Engineer: The target is a leucine-rich repeat domain-containing protein from unclassified Butyrivibrio.

Target sequence: MQCIDTDISSIDTGLFPKLRDLQIGGTKIDSIDLSNNPELEALDVSDTVIGNLDLSNNPKLMAVHCSNCDNLCSLDLKNNPHIQEISIDYSGISKLDVSGFSEINTVVCDMDDEILGCDERLILRRDK

Starting minibinder: GPKARFVRLAINVLDYNLERTDDPEKRRAYEEIKRFLEEILRRLEAGEEDEEVLRFFKENSGPFFANRFNLVYFLTKEVYRALQ

Backbone model:
């Protein structure tokens, strides 16, 4: 499902229980309920004012993209063991520990962000 | 410059992942985008104007944006952001 760069401010994800890919980047959405999406594999909330993400019901999530989410200051991935791709560049997140993710294949972050627990070759640092 | 640096980082991600995948379809896809990014890097390092490199990228990136492998799509998007 792609709602990229639209003026929408909400979406009822409960209408799509088999959703595997949700792209809502650049929307006016400020919160999203993902508790009914157990098949979700990819989430892009980039360029939104989202201040909190509850990913505790998304065990199949492989990709989470939070670029330009100024209001998002933390990301809890303890229930997401299959994470492969993360982006946090230009977000409120400045530290991320990925040491528990054996499938991690890339992280995008700011130049001064602290990334722990992966090979440095996986880290794509943005210039300011 | 900073654009060439970022493209080189994306190539490093591909090299790391190529060392760790035996799936022949993934390997072919990763090698294909790697060749594309190496051409982008070559143009940047040769001093080609940023606008010309971006145009070349846009004209040739379609198969990578449509790629079925997440890493290929993701790196294409992130390099596109860096070239703008």
């Amino acid at each position: 499902m792609q709602c990229i760069d639209t003026d929408i401010s909400s979406i009822d994800t409960g209408l799509f229980p088999k959703l595997r890919d949700l792209q809502i980047g650049g929307t006016k959405i400020d919160s999203i309920d993902l508790s009914n999406n157990p098949e979700l594999e990819a989430l892009d909330v980039s360029d939104t004012v989202i201040g909190n993400l509850d990913l505790s019901n998304n065990p199949k999530l492989m990709a989470v993209h939070c670029s330009n989410c100024d209001n998002l200051c933390s990301l809890d991935l303890k229930n997401n063991p299959h994470i492969q791709e993360i982006s946090i560049d230009y977000s409120g997140i400045s530290k991320l520990d990925v040491s528990g993710f054996s499938e991690i294949n890339t992280v995008v972050c700011d130049m001064d962000d602290e990334i722990l627990g992966c090979d440095e070759r996986l880290i794509l640092r943005r210039d300011k | 410059g900073p654009k060439a640096r970022f493209v080189r980082l994306a190539i490093n991600v591909l090299d790391y992942n190529l060392e760790r995948t035996d799936d022949p379809e993934k390997r072919r896809a990763y090698e294909e985008i790697k060749r594309f990014l190496e051409e982008i890097l070559r143009r940047l390092e040769a001093g080609e104007e940023d606008e010309e490199v971006l145009r070349f990228f846009k004209e040739n990136s379609g198969p990578f944006f449509a790629n079925r492998f997440n890493l290929v799509y993701f790196l294409t998007k992130e390099v596109y952001r860096a070239l703008q």

Analyst: Every structure and binding effect here is a model's prediction, presumably reasonable but never measured.

Engineer: The first step is F6I with E19D, in the binder's first helix. Phe6 lies against the target's Leu124, Arg125 and Arg126, and Glu19 pairs with its Arg121.

Analyst: Predicted binding is weaker. Ile6 loses Arg125 and Asp19 hardly reaches Arg121, so both may be too short. The start remains the running best.

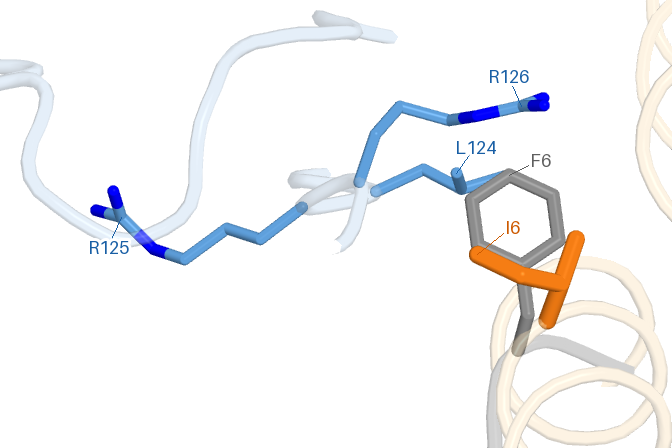
F6I beside the target's Leu124, Arg125 and Arg126, with the old side chain gray, the new orange and target residues blue. Only one of the repeated predictions is pictured each time, with dashes for its possible hydrogen bonds; the description keeps to bonds found in a majority of the models.

Engineer: What about L9V with L75R? Leu9 rests on the target's Leu124, which Leu75, in the fourth helix, only grazes.

Analyst: The pair is predicted to be neutral and is dropped. Val9 keeps Leu124, and Arg75 bonds with the target's Glu85 and Thr106, but the binder's Glu19 loses its salt bridge, perhaps offsetting that.

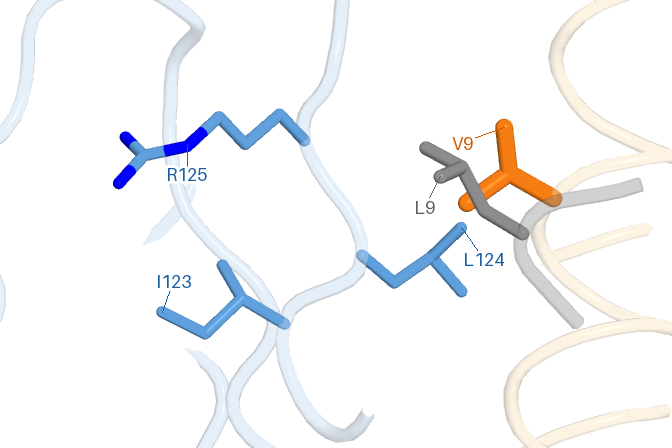
L9V near the target's Leu124.

Engineer: Next come L9Q, F74Y and E78R. Besides Leu9's Leu124 contact, Phe74 covers the target's His65, Glu85, Thr106 and Val108, while Glu78 touches Val108 and pairs with Arg126.

Analyst: The modelled interface deteriorates. Gln9 hydrogen-bonds to the target's Arg125 backbone and Arg78 to His65 and Ser87, but Tyr74 leaves Thr106 and Val108. Reversing the charge at 78 also removes a salt bridge, a possible cause.

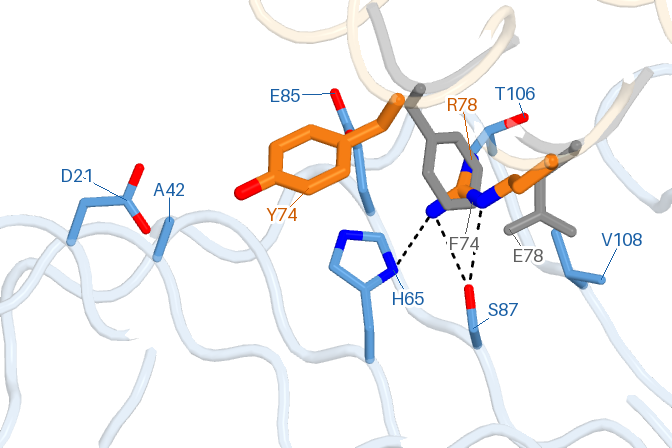
F74Y and E78R near the target's His65, Glu85 and Ser87.

Engineer: Suppose L9Q comes with N17H, where Asn17 hydrogen-bonds to the target's Asn105 backbone?

Analyst: That is predicted to stabilize the complex, and both swaps enter the running best. Gln9 keeps Leu124 while its amide bonds to the target's Arg125 backbone, which leucine cannot do. His17 retains the Asn105 bond and adds Leu122. Either could contribute.

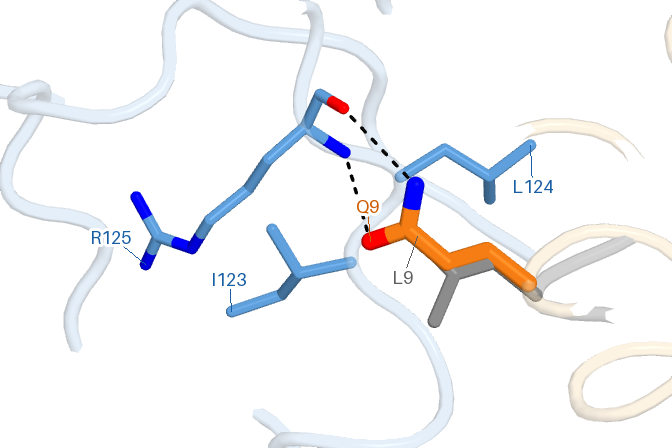
L9Q beside the target's Leu124 and Arg125.

Engineer: Now N70Y, Y73F and F74L. Loop residue Asn70 skims the target's Met62, Gln84 and Glu85, and Tyr73 its Gln23. Phe74's patch now includes Ile86 and Ser87.

Analyst: The predicted effect is strongly negative. Tyr70 and Leu74 contact only Glu85, and Phe73 has no lasting partner. Leucine probably cannot cover these strands as a flat ring does.

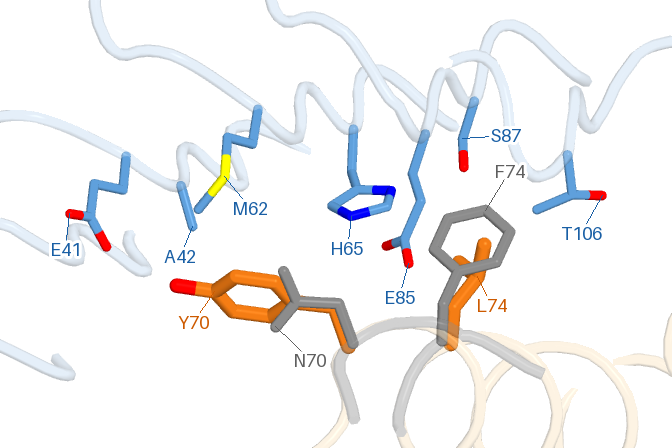
F74L and N70Y around the target's His65, Glu85 and Thr106.

Engineer: And F6S, N70L and F74H? Phe6 now also touches the target's Val108, while Asn70 and Phe74 sit as before.

Analyst: Predicted binding is much weaker. Leu70 gains packing and His74 hydrogen-bonds to the target's His65, Glu85 and Ser87, but Ser6 scarcely meets Arg126. The polar bonds apparently cannot replace the lost hydrophobic surface.

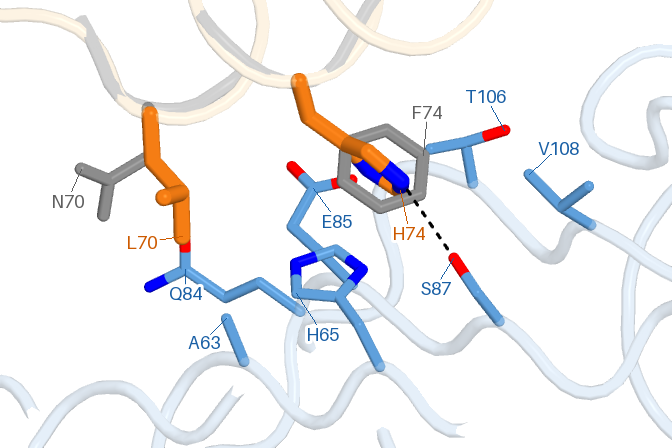
F74H and N70L near the target's His65, Gln84, Glu85 and Ser87.

Engineer: Take F6P, F74G and L75M, replacing both of those phenylalanines and the leucine that grazes the target's Leu124.

Analyst: The modelled interface deteriorates sharply. Met75 settles against the target's Thr106 and Leu124, but Pro6 and Gly74 make only faint contact. Both also tend to disrupt helices, which may add to the cost.

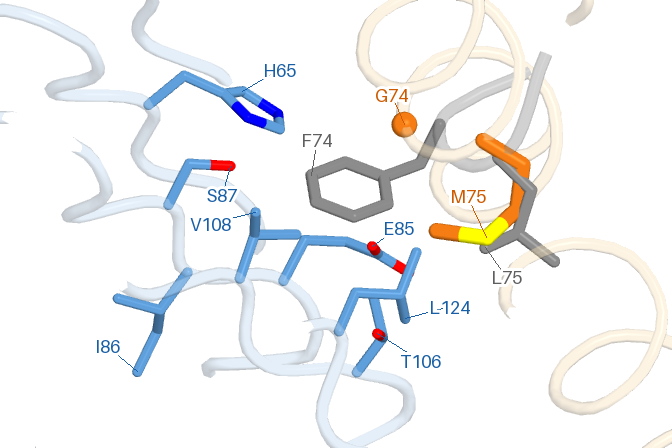
F74G and L75M near the target's His65, Thr106 and Leu124.

Engineer: How about F6A, H17R and R81K? Phe6 covers the target's Leu124 region, His17 holds Asn105 and Leu122, and Arg81 bonds with Ser67 and Asp89.

Analyst: They are predicted to be highly deleterious. All three positions lose nearly all contact. Lys81 keeps the charge but not the salt bridge, suggesting that arginine's reach and shape matter.

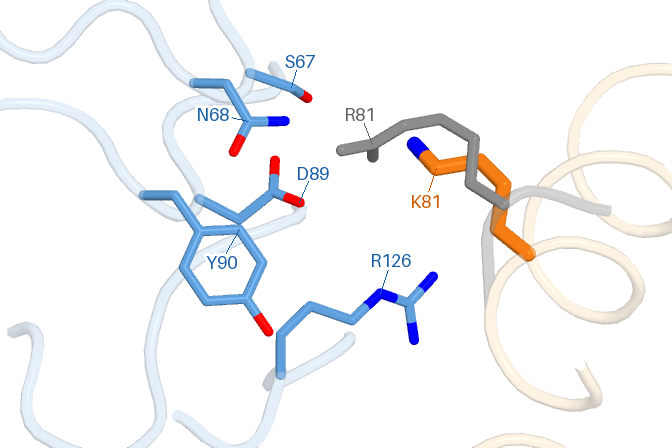
R81K near the target's Ser67, Asp89 and Arg126.

Engineer: Then F6H, E19K and F74H, changing both packed rings and the glutamate paired with the target's Arg121?

Analyst: Predicted binding is far weaker. His6 retains only the target's Arg126, His74 loses Thr106 and Val108, and Lys19 has no partner. Histidine may be too small and polar, and Arg121 would be expected to repel lysine.

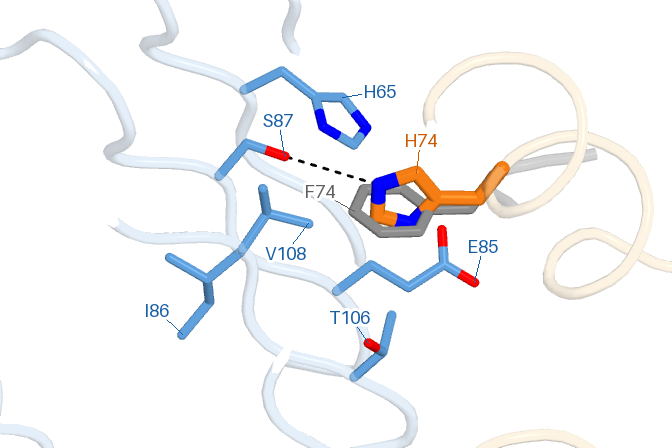
F74H near the target's His65, Glu85 and Ser87.

Engineer: Consider A10S, E19L and R20F. Ala10 brushes the target's Leu124, while Glu19 and Arg20 both lie by its Arg121.

Analyst: The predicted effect is negative. Ser10 changes little, and neither Leu19 nor Phe20 engages the target. Losing the salt bridge may outweigh relieving the repulsion between arginines.

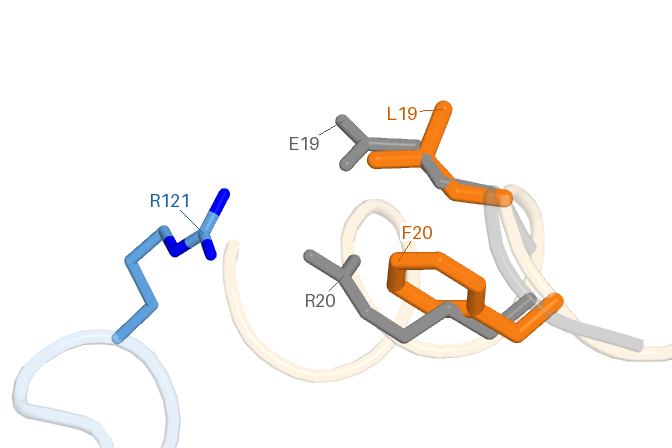
E19L and R20F near the target's Arg121.

Engineer: What of V13I, H17N and N70S? Val13 sits against the target's Thr106, Leu122 and Leu124, His17 against Asn105 and Leu122, and Asn70 loosely by Glu85.

Analyst: These are predicted to destabilize the complex greatly. Ile13 keeps its partners, Asn17 keeps only the backbone bond, and Ser70 bonds to Glu85. Isoleucine might crowd the site, but the contacts don't explain so large a drop.

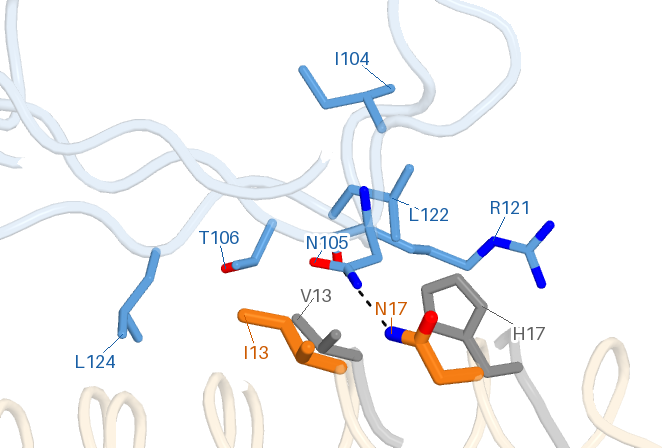
V13I and H17N near the target's Asn105, Thr106, Leu122 and Leu124.

Engineer: Next are F6K, N12I and L75Y. Phe6 is well packed, whereas Asn12 and Leu75 merely skim the target's Arg121 and Leu124, respectively.

Analyst: The predicted effect is severely negative, and the binder cannot be placed reliably, so new contacts are unknown. Lysine would plausibly suit the target's Leu124 and neighboring arginines poorly.

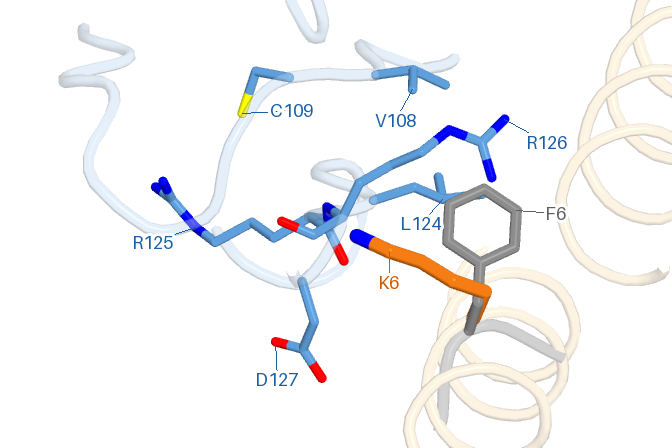
F6K, laid onto the earlier design's pose, near the target's Leu124, Arg125 and Arg126.

Engineer: And L71K with R81W? Leu71 leans on the target's Thr106, and Arg81 bonds with its Ser67 and Asp89.

Analyst: The modelled interface deteriorates greatly. Lys71 hydrogen-bonds to the target's Asn105 and Thr106, but Trp81 only brushes Arg126. Giving up both leucine's packing and arginine's charge pairing may be responsible.

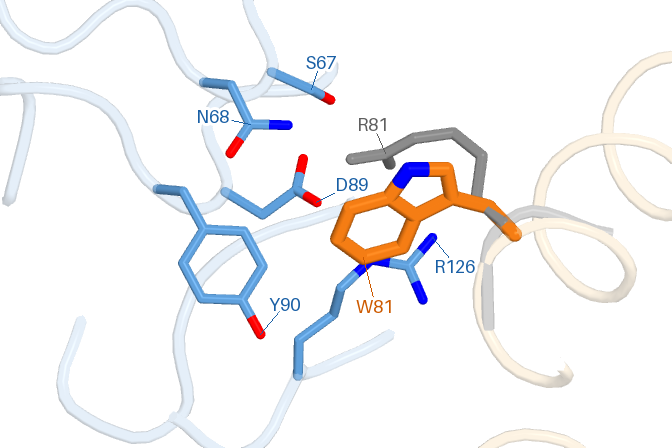
R81W near the target's Ser67, Asp89 and Arg126.

Engineer: Now H17N, N70T and A82L. His17 holds the target's Asn105 and Leu122, Asn70 skims Glu85, and Ala82 skims Arg126.

Analyst: Predicted binding is essentially unchanged, so the running best stands. Asn17 keeps Asn105, and Leu82 adds little. Thr70 bonds to the target's Gln84 and Glu85, possibly balancing the bonds that the binder's Arg81 loses. Histidine at 17 looks dispensable here.

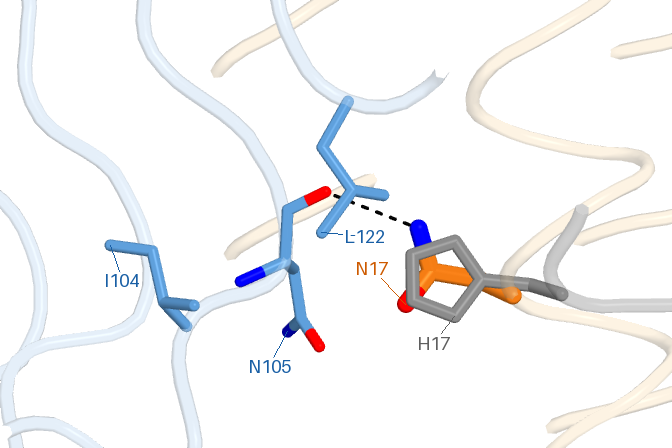
H17N beside the target's Asn105 and Leu122.

Engineer: What if N70T accompanies F74Y, pairing that loose loop position with the ring across the target's strands?

Analyst: That is predicted to be neutral and isn't kept. Thr70 bonds to the target's Gln84, while Tyr74 touches Ala63, His65 and Glu85. A large aromatic ring seems to suffice in this combination, despite leaving Thr106 and Val108.

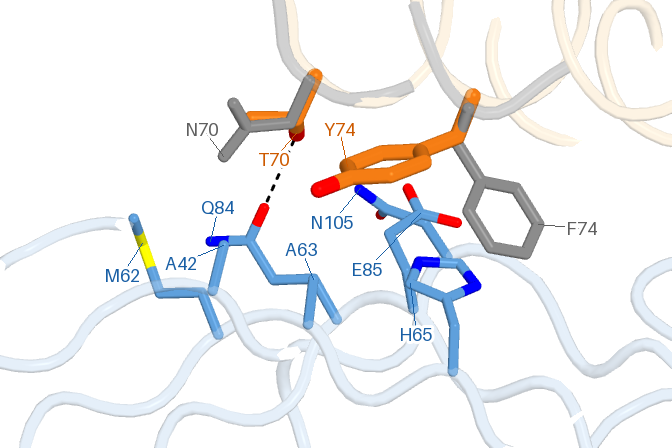
F74Y and N70T near the target's Ala63, His65, Gln84 and Glu85.

Engineer: Then E49P, F69L and N70G, all in loops. Glu49 and Phe69 have no persistent target contact, and Asn70 only glancing ones.

Analyst: The modelled interface improves, making this the running best. Leu69 meets the target's Glu41 and Met62, and the binder's Arg68 now pairs with Asp21 and reaches Gln2 and Gln23, though Glu78 loses Arg126. Pro49 stays clear of the target. Glycine's flexibility may let the loop settle, but no swap is isolated.

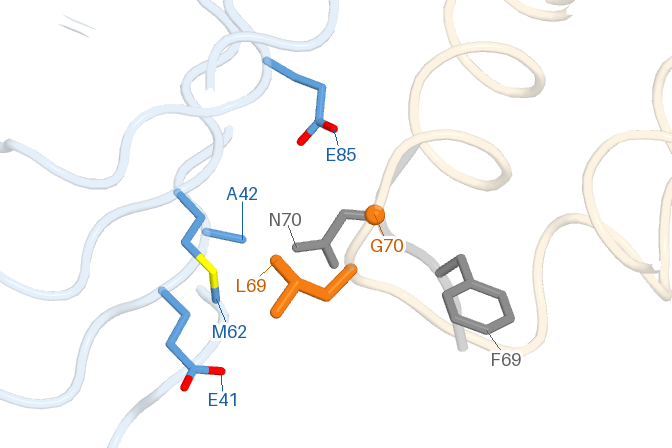
F69L and N70G near the target's Glu41, Met62 and Glu85, with the old binder laid onto the new pose.

Engineer: How do Y16M and R81Y fare? Tyr16 lies against the target's Asp119, Arg121 and Leu122, and Arg81 now pairs with its Asp47.

Analyst: They are predicted to be deleterious. Met16 keeps the same neighbors, but Tyr81 only skirts the target's Asp44 and Arg126. The lost salt bridge is a plausible cause.

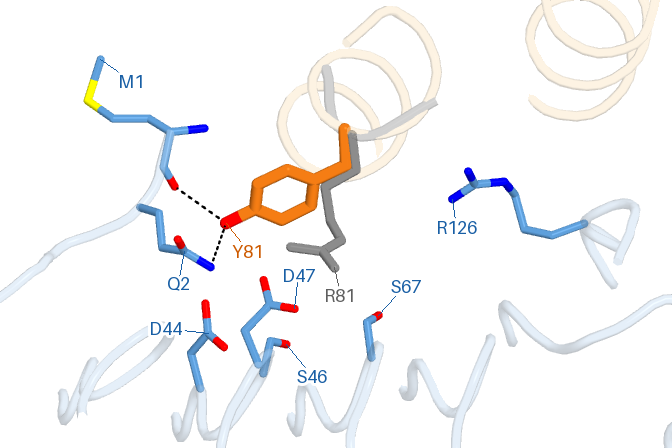
R81Y near the target's Asp44, Asp47 and Arg126.

Engineer: Which design is best overall?

Analyst: The one carrying L9Q, N17H, E49P, F69L and N70G. Its modelled interface is confident, and its predicted binding is far stronger than the start's.

Final sequence: GPKARFVRQAINVLDYHLERTDDPEKRRAYEEIKRFLEEILRRLEAGEPDEEVLRFFKENSGPFFANRLGLVYFLTKEVYRALQ

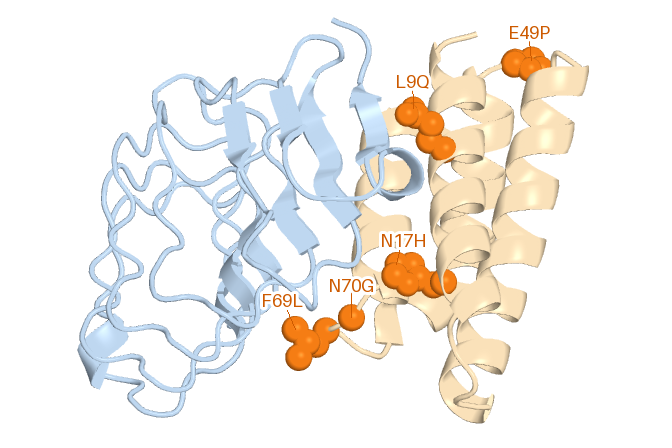
The whole final complex, with the target pale blue, the binder pale orange and side chains that differ from the start as orange spheres.

Engineer: What does this target want from a binder?

Analyst: The predictions favor two large aromatic anchors: Phe6 on the target's Val108, Leu124 and Arg126, and Phe74, or possibly tyrosine, over its His65 and Glu85. Along the first helix, they favor Val13 and Tyr16 packed around the target's Leu122, with Gln9 and histidine or asparagine at 17 bonding to its backbone. Leu69 and Leu71 add packing near a small residue at 70.

They also favor complementary charges: the binder's Arg5, Arg68, Lys77 and Arg81 meet the target's Asp127, Asp21, Asp44 and Asp47, respectively, and Glu19 meets its Arg121. They disfavor smaller side chains at either anchor and replacing Glu19 or Arg81, though swaps always come in groups, so each position's role is an inference.